# An antibody Fv against a Rhodobacterales cupredoxin

The target is a cupredoxin family copper-binding protein from Rhodobacterales. All structures and binding effects described here are computed predictions, however plausible, and none has been measured.

Target sequence: MTTRRAFLAQSALGAAALAGLPRAAFAAGHQVTIQDFAFSPADLTVAAGDTVTFTNNDGAPHTATADGGAFDSGRMTRGMMSAITFETPGTYPYHCDFHPNMTGTITVT

Starting Fv: VH: QVQLVQSGAEVKKPGESVKVSCKASGYTSSDYDMHWVRQAPGQGLEWMGWIFVDEGYPQYNEKFKGRVTITADKSTSTAYMELSSLRSEDTAVYYCARGLTYLGYWGQGTTVTVSS VL: DIQMTQSPSSLSASVGDRVTITCKASQNIRYWLAWYQQKPGKAPKLLISSASRLQSGVPSRFSGSGSGTDFTLTISSLQPEDFATYFCQQYFDPPFTFGQGTKVEIK

Here is the predicted structure of the unmutated complex.
Amino acid sequence: MTTRRAFLAQSALGAAALAGLPRAAFAAGHQVTIQDFAFSPADLTVAAGDTVTFTNNDGAPHTATADGGAFDSGRMTRGMMSAITFETPGTYPYHCDFHPNMTGTITVT
Amino acid sequence: QVQLVQSGAEVKKPGESVKVSCKASGYTSSDYDMHWVRQAPGQGLEWMGWIFVDEGYPQYNEKFKGRVTITADKSTSTAYMELSSLRSEDTAVYYCARGLTYLGYWGQGTTVTVSS
Amino acid sequence: DIQMTQSPSSLSASVGDRVTITCKASQNIRYWLAWYQQKPGKAPKLLISSASRLQSGVPSRFSGSGSGTDFTLTISSLQPEDFATYFCQQYFDPPFTFGQGTKVEIK
Repeated sequence: MTTRRAFLAQSALGAAALAGLPRAAFAAGHQVTIQDFAFSPADLTVAAGDTVTFTNNDGAPHTATADGGAFDSGRMTRGMMSAITFETPGTYPYHCDFHPNMTGTITVT
Repeated sequence: QVQLVQSGAEVKKPGESVKVSCKASGYTSSDYDMHWVRQAPGQGLEWMGWIFVDEGYPQYNEKFKGRVTITADKSTSTAYMELSSLRSEDTAVYYCARGLTYLGYWGQGTTVTVSS
Repeated sequence: DIQMTQSPSSLSASVGDRVTITCKASQNIRYWLAWYQQKPGKAPKLLISSASRLQSGVPSRFSGSGSGTDFTLTISSLQPEDFATYFCQQYFDPPFTFGQGTKVEIK
């Protein structure tokens, strides 16, 4: 029977194998991809202090703009990224300023 | 001070095409989204589409899809709207307008008359 | 497409009257609504964005209210320069459709 300790040790060996990769590729962060006029995932839960990176894969420009003003990625053209760090627990609905029907939610615990 | 100056009036026959230009000047913001809106005589306003000028990416009202082409030339700060296969019901004033999604700045309008 | 229906199509009013124009969306557009004023032979002029945000240089007698599907433009005391046609526009989901217009005429 596999124990919690044995499972964690196997995970730690996997982490050692990642030491040679670029720092940005393995930052303790989350990804939201913008494609086909949608945020993916649309609903994302993160811990306080985590970073969310938005990446625009569409030809059209987009923003990730909080409904209450807590954050704004600004205009992202094709291939642009915006990293936003969330410090305060709460629920942050957001939209694209160019396409307000494009919506998502970041929940910070 | 933002100004949008459109090309002059056009008289066309059914089946022809028209291309209206809109030159922007005096803009201090990087917001270069250009909308096209038309108004038939005595009628309301009809949104035709827009273009994200920096990206060269248009989106169209599906009513006009296949007949309308919206383009932009960043080097001259000029947007264009071309409407093909003209019909008499395309007789209207054609406006360019600029802003985020709501339209804070408008061109003077270009009258297009389609008559046989 | 989101349809925008204005009421009334036209009205007659006197200087000093309170004028109310309504706009109804065919689906929930939250607050993504603008109001425009148009005088004959002129391009439309933006009055209000976000349902209620008065644009710079627009007189305070103009106000907007509502959210969801039902919106109102109010002119608290009509002035001679306010005789015009008024349009609402949704900018929630393309195509960014307009209401059919409300013509405000002198009585």

Residues are numbered sequentially along each chain, not by an antibody numbering scheme.

The Fv sits mostly on target loops. In CDR-H2, heavy W50, F52, Y57 and Q59 cover a patch formed by target F37, G59, A60, P61, F98 and H99. Heavy L100 and T101 also lie against target F98, while heavy D33 and E55 form salt bridges with target R75. Light W32, F92 and D93 meet target H95, P100 and N101, and light R30 pairs with target D67.

Each round edits the best design so far, the incumbent, and is judged against it.

## CDR-H2 and the light-chain loops

Round 1 combines heavy Y57F with light Y31S. Heavy Y57 rests on target F37, G59 and A60, and light Y31 grazes target D67. Predicted binding is much weaker, and the model finds no reliable pose. Losing either the heavy tyrosine's hydroxyl or the light tyrosine's ring could be responsible.

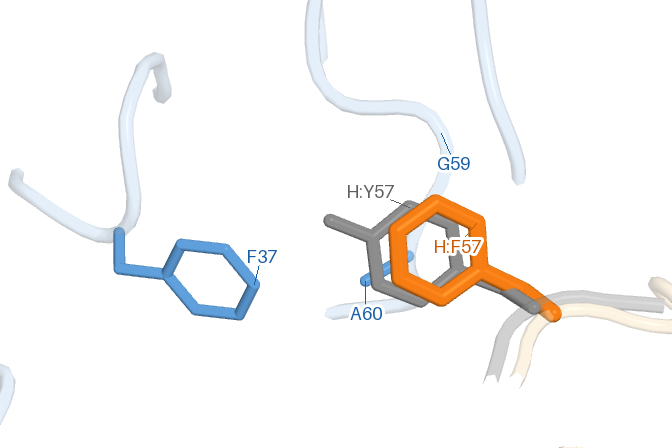
Heavy Y57F beside target F37, G59 and A60, with the old side chain gray, the new one orange and target residues blue. Each close-up shows one of several predicted models, with close polar atoms joined by dashes; the discussion ignores those that don't recur across predictions.

Round 2 makes heavy D54E and heavy Q59G. D54 only brushes target R75, whereas Q59 lies against target F37 and hydrogen-bonds to target H99. Predicted binding is reduced. E54 remains marginal, and G59 makes no lasting contact. Heavy W50 shifts from target F98 to H99, which heavy F52 no longer reaches. Removing the glutamine side chain probably unsettles this aromatic cluster.

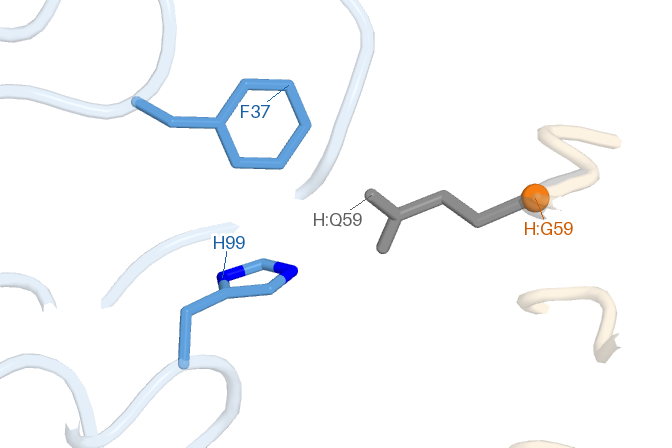
Heavy Q59G with target F37 and H99.

In round 3, heavy Q59Y replaces that same glutamine, and light Y91M replaces a tyrosine that skims target P100. The variant is far less likely to bind, by the model, and has no dependable pose. A rigid ring may not fit where glutamine reaches target H99, though the methionine could also contribute.

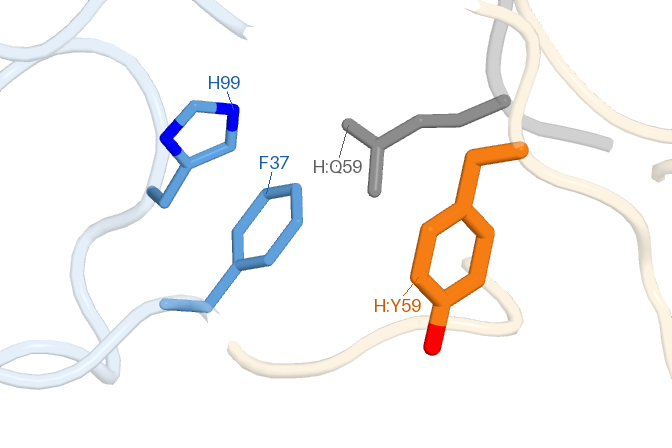
Heavy Q59Y with target F37 and H99.

Round 4 brings heavy E55H and heavy Y57R. E55 lies against target P61 and T77 and pairs with R75, while Y57 covers target F37, G59 and A60. Predicted binding drops sharply, with no convincing placement. The edits remove an acid and add a base near target R75, and they also give up an aromatic ring. Any of these could be costly.

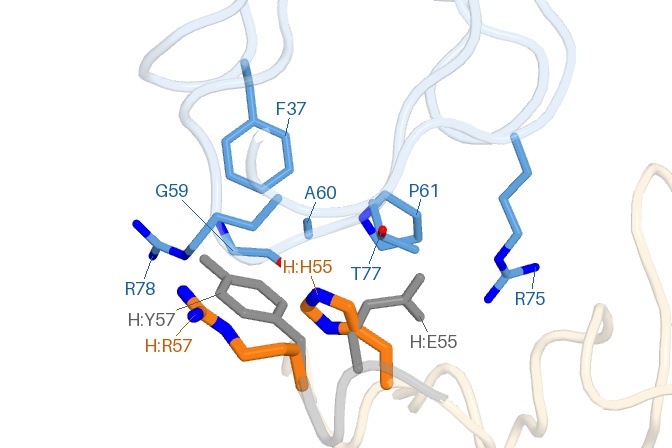
Heavy E55H and Y57R overlaid on the incumbent's pose, near target F37, P61, R75 and T77.

Round 5 pairs heavy Y57I, again on the target F37 patch, with light D93V, where the aspartate touches and hydrogen-bonds to target N101. Predicted binding is greatly reduced and the pose is uncertain. Short, branched side chains plausibly replace neither the tyrosine's flat face nor the aspartate's polar tip.

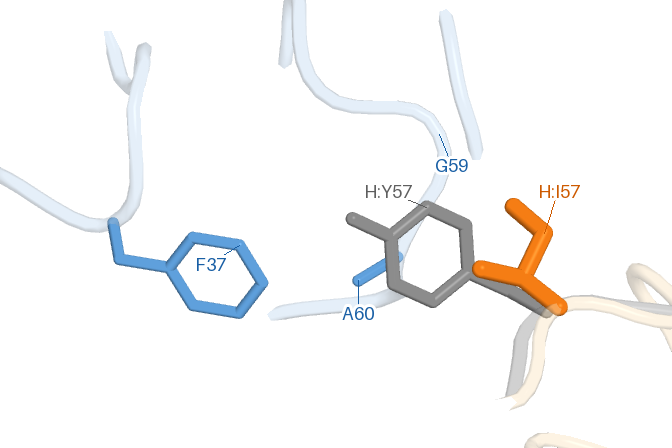
Heavy Y57I overlaid on the incumbent's pose, with target F37, G59 and A60.

Round 6 tests light F92N alone. The phenylalanine lies over target P100 and N101, and its backbone hydrogen-bonds to the backbone of N101. The model makes binding much less likely and cannot settle on a pose. Asparagine has the same backbone groups, so the likely loss is the large nonpolar surface against the proline.

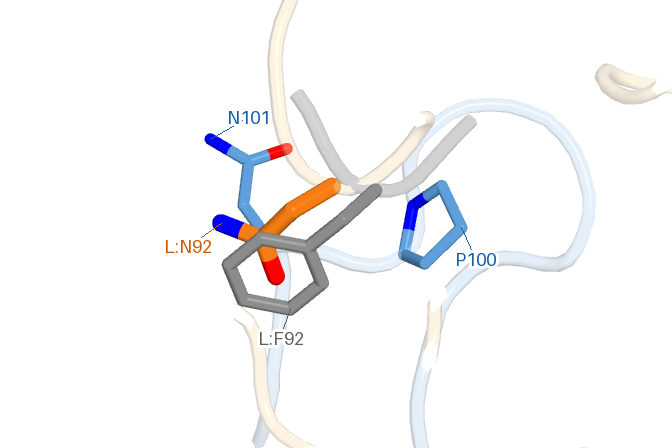
Light F92N with target P100 and N101.

Round 7 changes only the tyrosine over target F37, G59 and A60, with heavy Y57L. Predicted binding is far weaker, and no trustworthy pose emerges. Hydrophobicity alone is evidently not enough here. A flat ring suits the exposed backbone of a glycine and an alanine, and the earlier phenylalanine variant leaves open that the hydroxyl matters too.

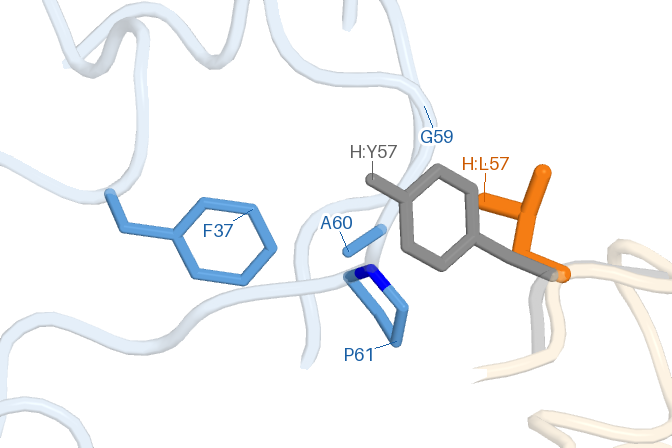
Heavy Y57L overlaid on the incumbent's pose, with target F37, G59, A60 and P61.

## Around target R75 and F98

Round 8 is heavy E55R, which reverses the charge of the residue touching target P61 and T77 and bridging to R75. Predicted binding is heavily reduced, without a well-defined pose. The arginine would face target R75, with R78 nearby, so repulsion probably replaces attraction. This also fits the histidine variant, which lacks the acid as well.

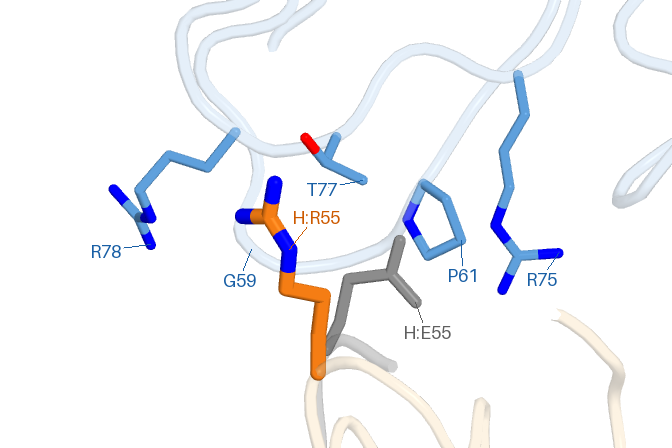
Heavy E55R overlaid on the incumbent's pose, near target P61, R75, T77 and R78.

Round 9 lengthens the other acid paired with target R75, through heavy D33E. Predicted binding is essentially unchanged. The glutamate keeps the salt bridge and also reaches target F98, but its extra flexibility may offset that contact. The starting design remains the incumbent.

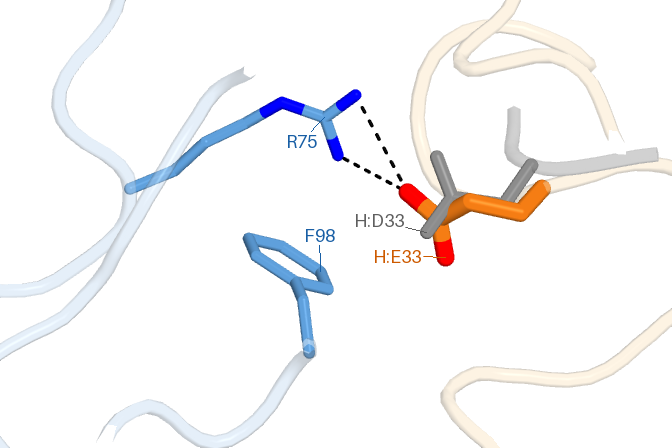
Heavy D33E with target R75 and F98.

Round 10 joins heavy L100I to light D93Q. The leucine sits against target F98, and the aspartate touches and hydrogen-bonds to target N101. Predicted binding is improved, and both edits enter the incumbent. Heavy I100 still meets F98, while light Q93 stays against N101 without the hydrogen bond. The contacts do not explain the gain, and neither edit can be credited separately.

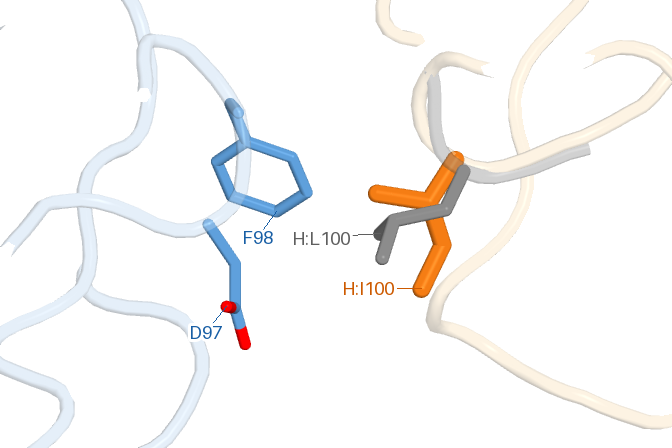
Heavy L100I with target D97 and F98.

In round 11, light Y91R replaces the tyrosine that only skims target P100. The variant is more likely to bind, by the model, and becomes the incumbent. Light R91 hydrogen-bonds to the backbone of target F98, and heavy D31 comes against target R75. Meanwhile, heavy D33 loses its salt bridge, and heavy I100 and T101 leave F98. A long hydrogen-bond donor anchored on the target backbone, with acidic target D97 nearby, seems to outweigh those losses.

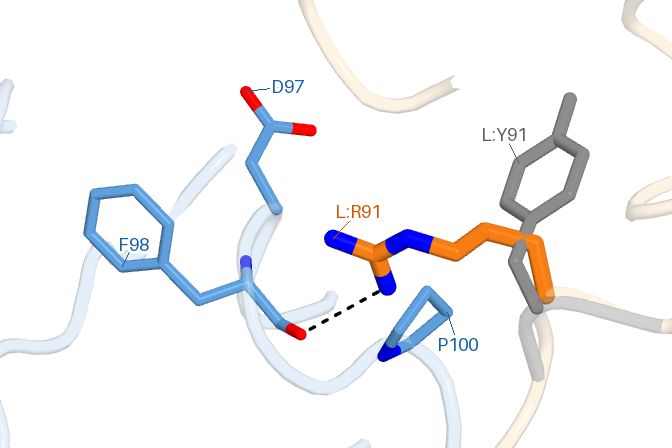
Light Y91R with target D97, F98 and P100.

## CDR-L3 and the edges of the site

Round 12 tries light P95S, at a proline with no persistent target contact. Predicted binding stays about the same, and the edit is not kept. The serine also stays clear of the target, which probably explains the tolerance. Heavy D31 loses its contact with target R75 at no evident cost.

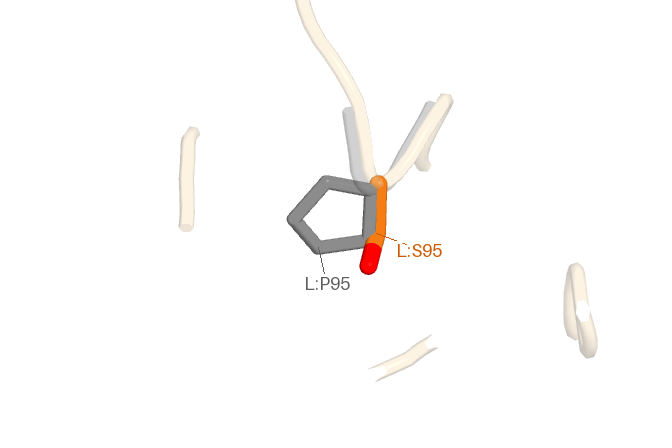
Light P95S, with no target residue close enough to draw.

Round 13 makes heavy Y32F and light F92L. Heavy Y32 grazes target R75, and light F92 covers target P100 and N101. Predicted binding is weaker, so the incumbent stands. Heavy F32 no longer holds any contact, while light L92 keeps both the packing and the backbone hydrogen bond. Leucine may preserve a nonpolar cover that asparagine could not, but the cost could lie in its smaller surface or in the missing heavy-chain hydroxyl.

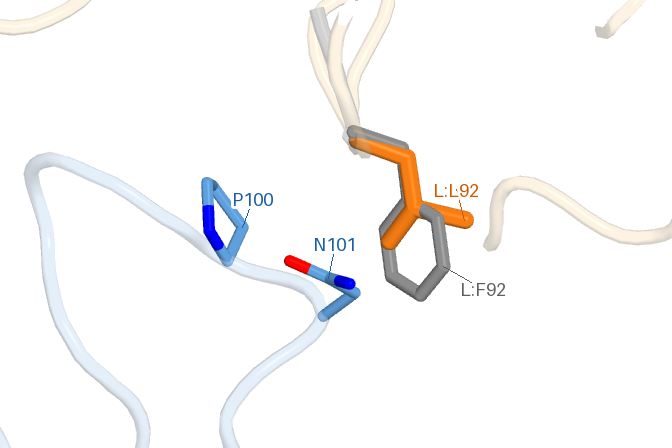
Light F92L with target P100 and N101.

Round 14 couples heavy Q59I with light R30N. The glutamine contacts target F37 and hydrogen-bonds to H99, and the arginine forms a salt bridge with target D67. Binding becomes far less likely, by the model. Heavy I59 still touches F37 but cannot make the hydrogen bond, light N30 falls out of contact, and heavy F52 loses target H99. Polar anchors vanish from both chains, so the blame cannot be divided.

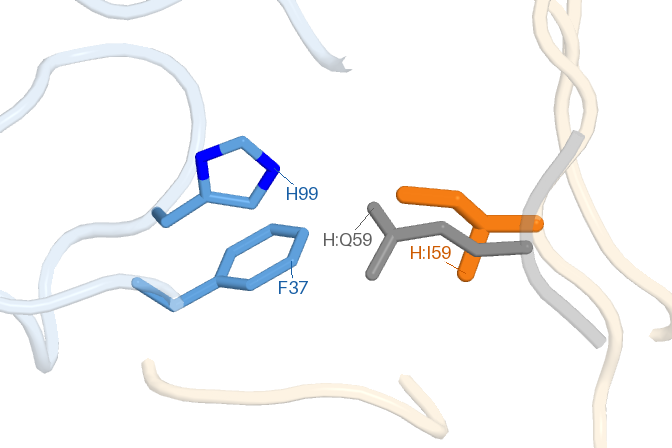
Heavy Q59I with target F37 and H99.

Round 15 takes heavy D54E by itself, at the aspartate that brushes target R75. Predicted binding is about unchanged, and the edit is set aside. The longer acid remains just as peripheral. Although the background now differs, this points to heavy Q59G as the likelier cause of the loss in round 2.

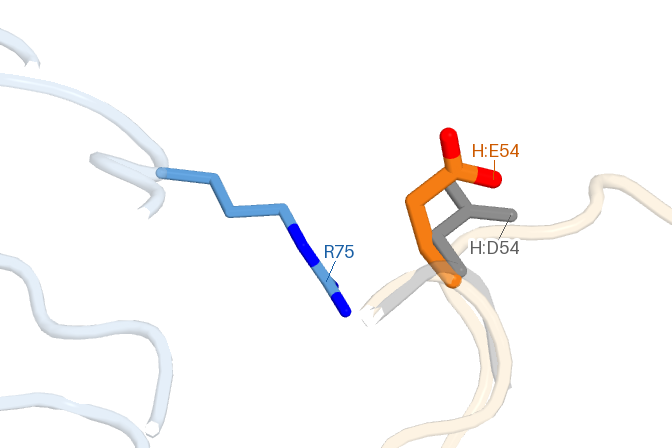
Heavy D54E with target R75.

Round 16 repeats heavy D54E, next to target R75, and adds light P94L, where the proline lightly touches target H99 and N101. Predicted binding is stronger, and both edits are carried forward. Heavy E54 still only grazes R75, light L94 grazes only H99, and heavy D31 loses its packing on R75. Since D54E alone made no difference to the same incumbent, P94L probably drives the gain, alone or in combination. The contacts offer no explanation, though replacing proline may let the loop settle differently.

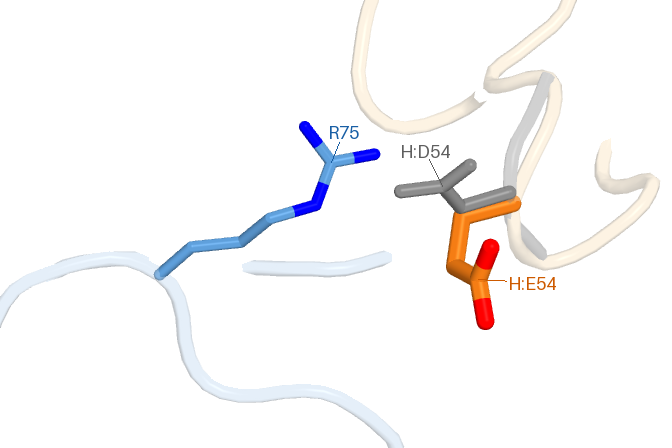
Heavy D54E with target R75.

## The aromatic contacts and the CDR-H2 acids

Round 17 introduces heavy F52V and light W32L. Heavy F52 nestles among target P61, F98 and H99, and light W32 lies against target H95 and P100. Predicted binding is much reduced, and the model gives no credible pose. Both edits shrink broad rings that suit proline and histidine surfaces, probably leaving gaps, though their separate costs are unknown.

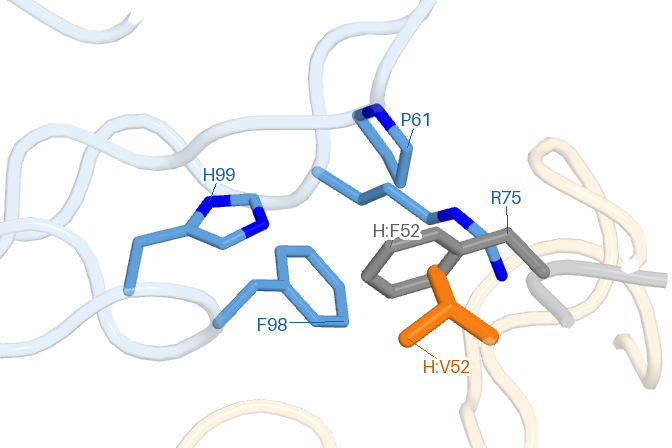
Heavy F52V with target P61, R75, F98 and H99.

Round 18 makes heavy E54Y and heavy E55G. E54 is marginal to target R75, while E55 pairs with it and touches target P61 and T77. Predicted binding is far weaker, and neither edit is kept. Neither new residue holds a contact, and heavy Y57 slips off target F37. Heavy D31 picks up a salt bridge with R75, apparently a poor substitute. Losing E55 is the likelier cause, in line with the other variants there.

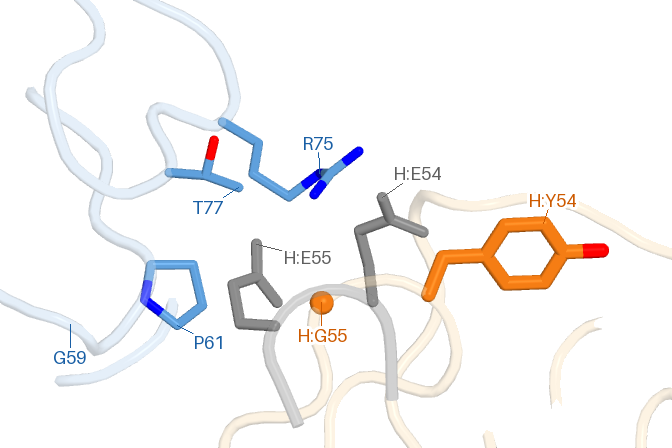
Heavy E54Y and E55G with target G59, P61, R75 and T77.

## What this target wants from a binder

The best design is the incumbent from round 16, carrying heavy D54E and L100I with light Y91R, D93Q and P94L. Its predicted binding is far stronger than that of the start, and its interface is modelled with confidence.

Final Fv: VH: QVQLVQSGAEVKKPGESVKVSCKASGYTSSDYDMHWVRQAPGQGLEWMGWIFVEEGYPQYNEKFKGRVTITADKSTSTAYMELSSLRSEDTAVYYCARGITYLGYWGQGTTVTVSS VL: DIQMTQSPSSLSASVGDRVTITCKASQNIRYWLAWYQQKPGKAPKLLISSASRLQSGVPSRFSGSGSGTDFTLTISSLQPEDFATYFCQQRFQLPFTFGQGTKVEIK

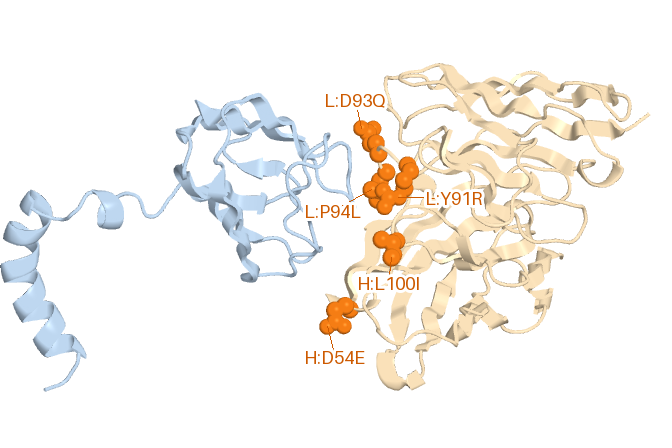
The whole final complex, with the target pale blue, the binder pale orange and side chains that differ from the start as orange spheres.

On the heavy chain, the predictions favor tyrosine at 57 over target F37, G59 and A60, and an acid at 55 facing target R75. They favor glutamine at 59, which combines packing with a hydrogen bond to target H99, although it was only replaced in paired edits. Heavy W50, never edited, and F52 supply aromatic cover around target F98.

On the light chain, they favor arginine at 91 to reach the target F98 backbone, and a large nonpolar side chain, preferably phenylalanine, at 92 over target P100 and N101. Paired edits also support keeping light W32 against target H95 and P100, and light R30 opposite target D67. Heavy I100, light Q93 and light L94 accompany predicted gains that the contacts leave unexplained, while heavy 33, heavy 54 and light 95 tolerate the modest changes tried alone.

The predictions argue against placing positive charge at heavy 55, shrinking the central aromatic side chains, or putting a small polar residue over target P100.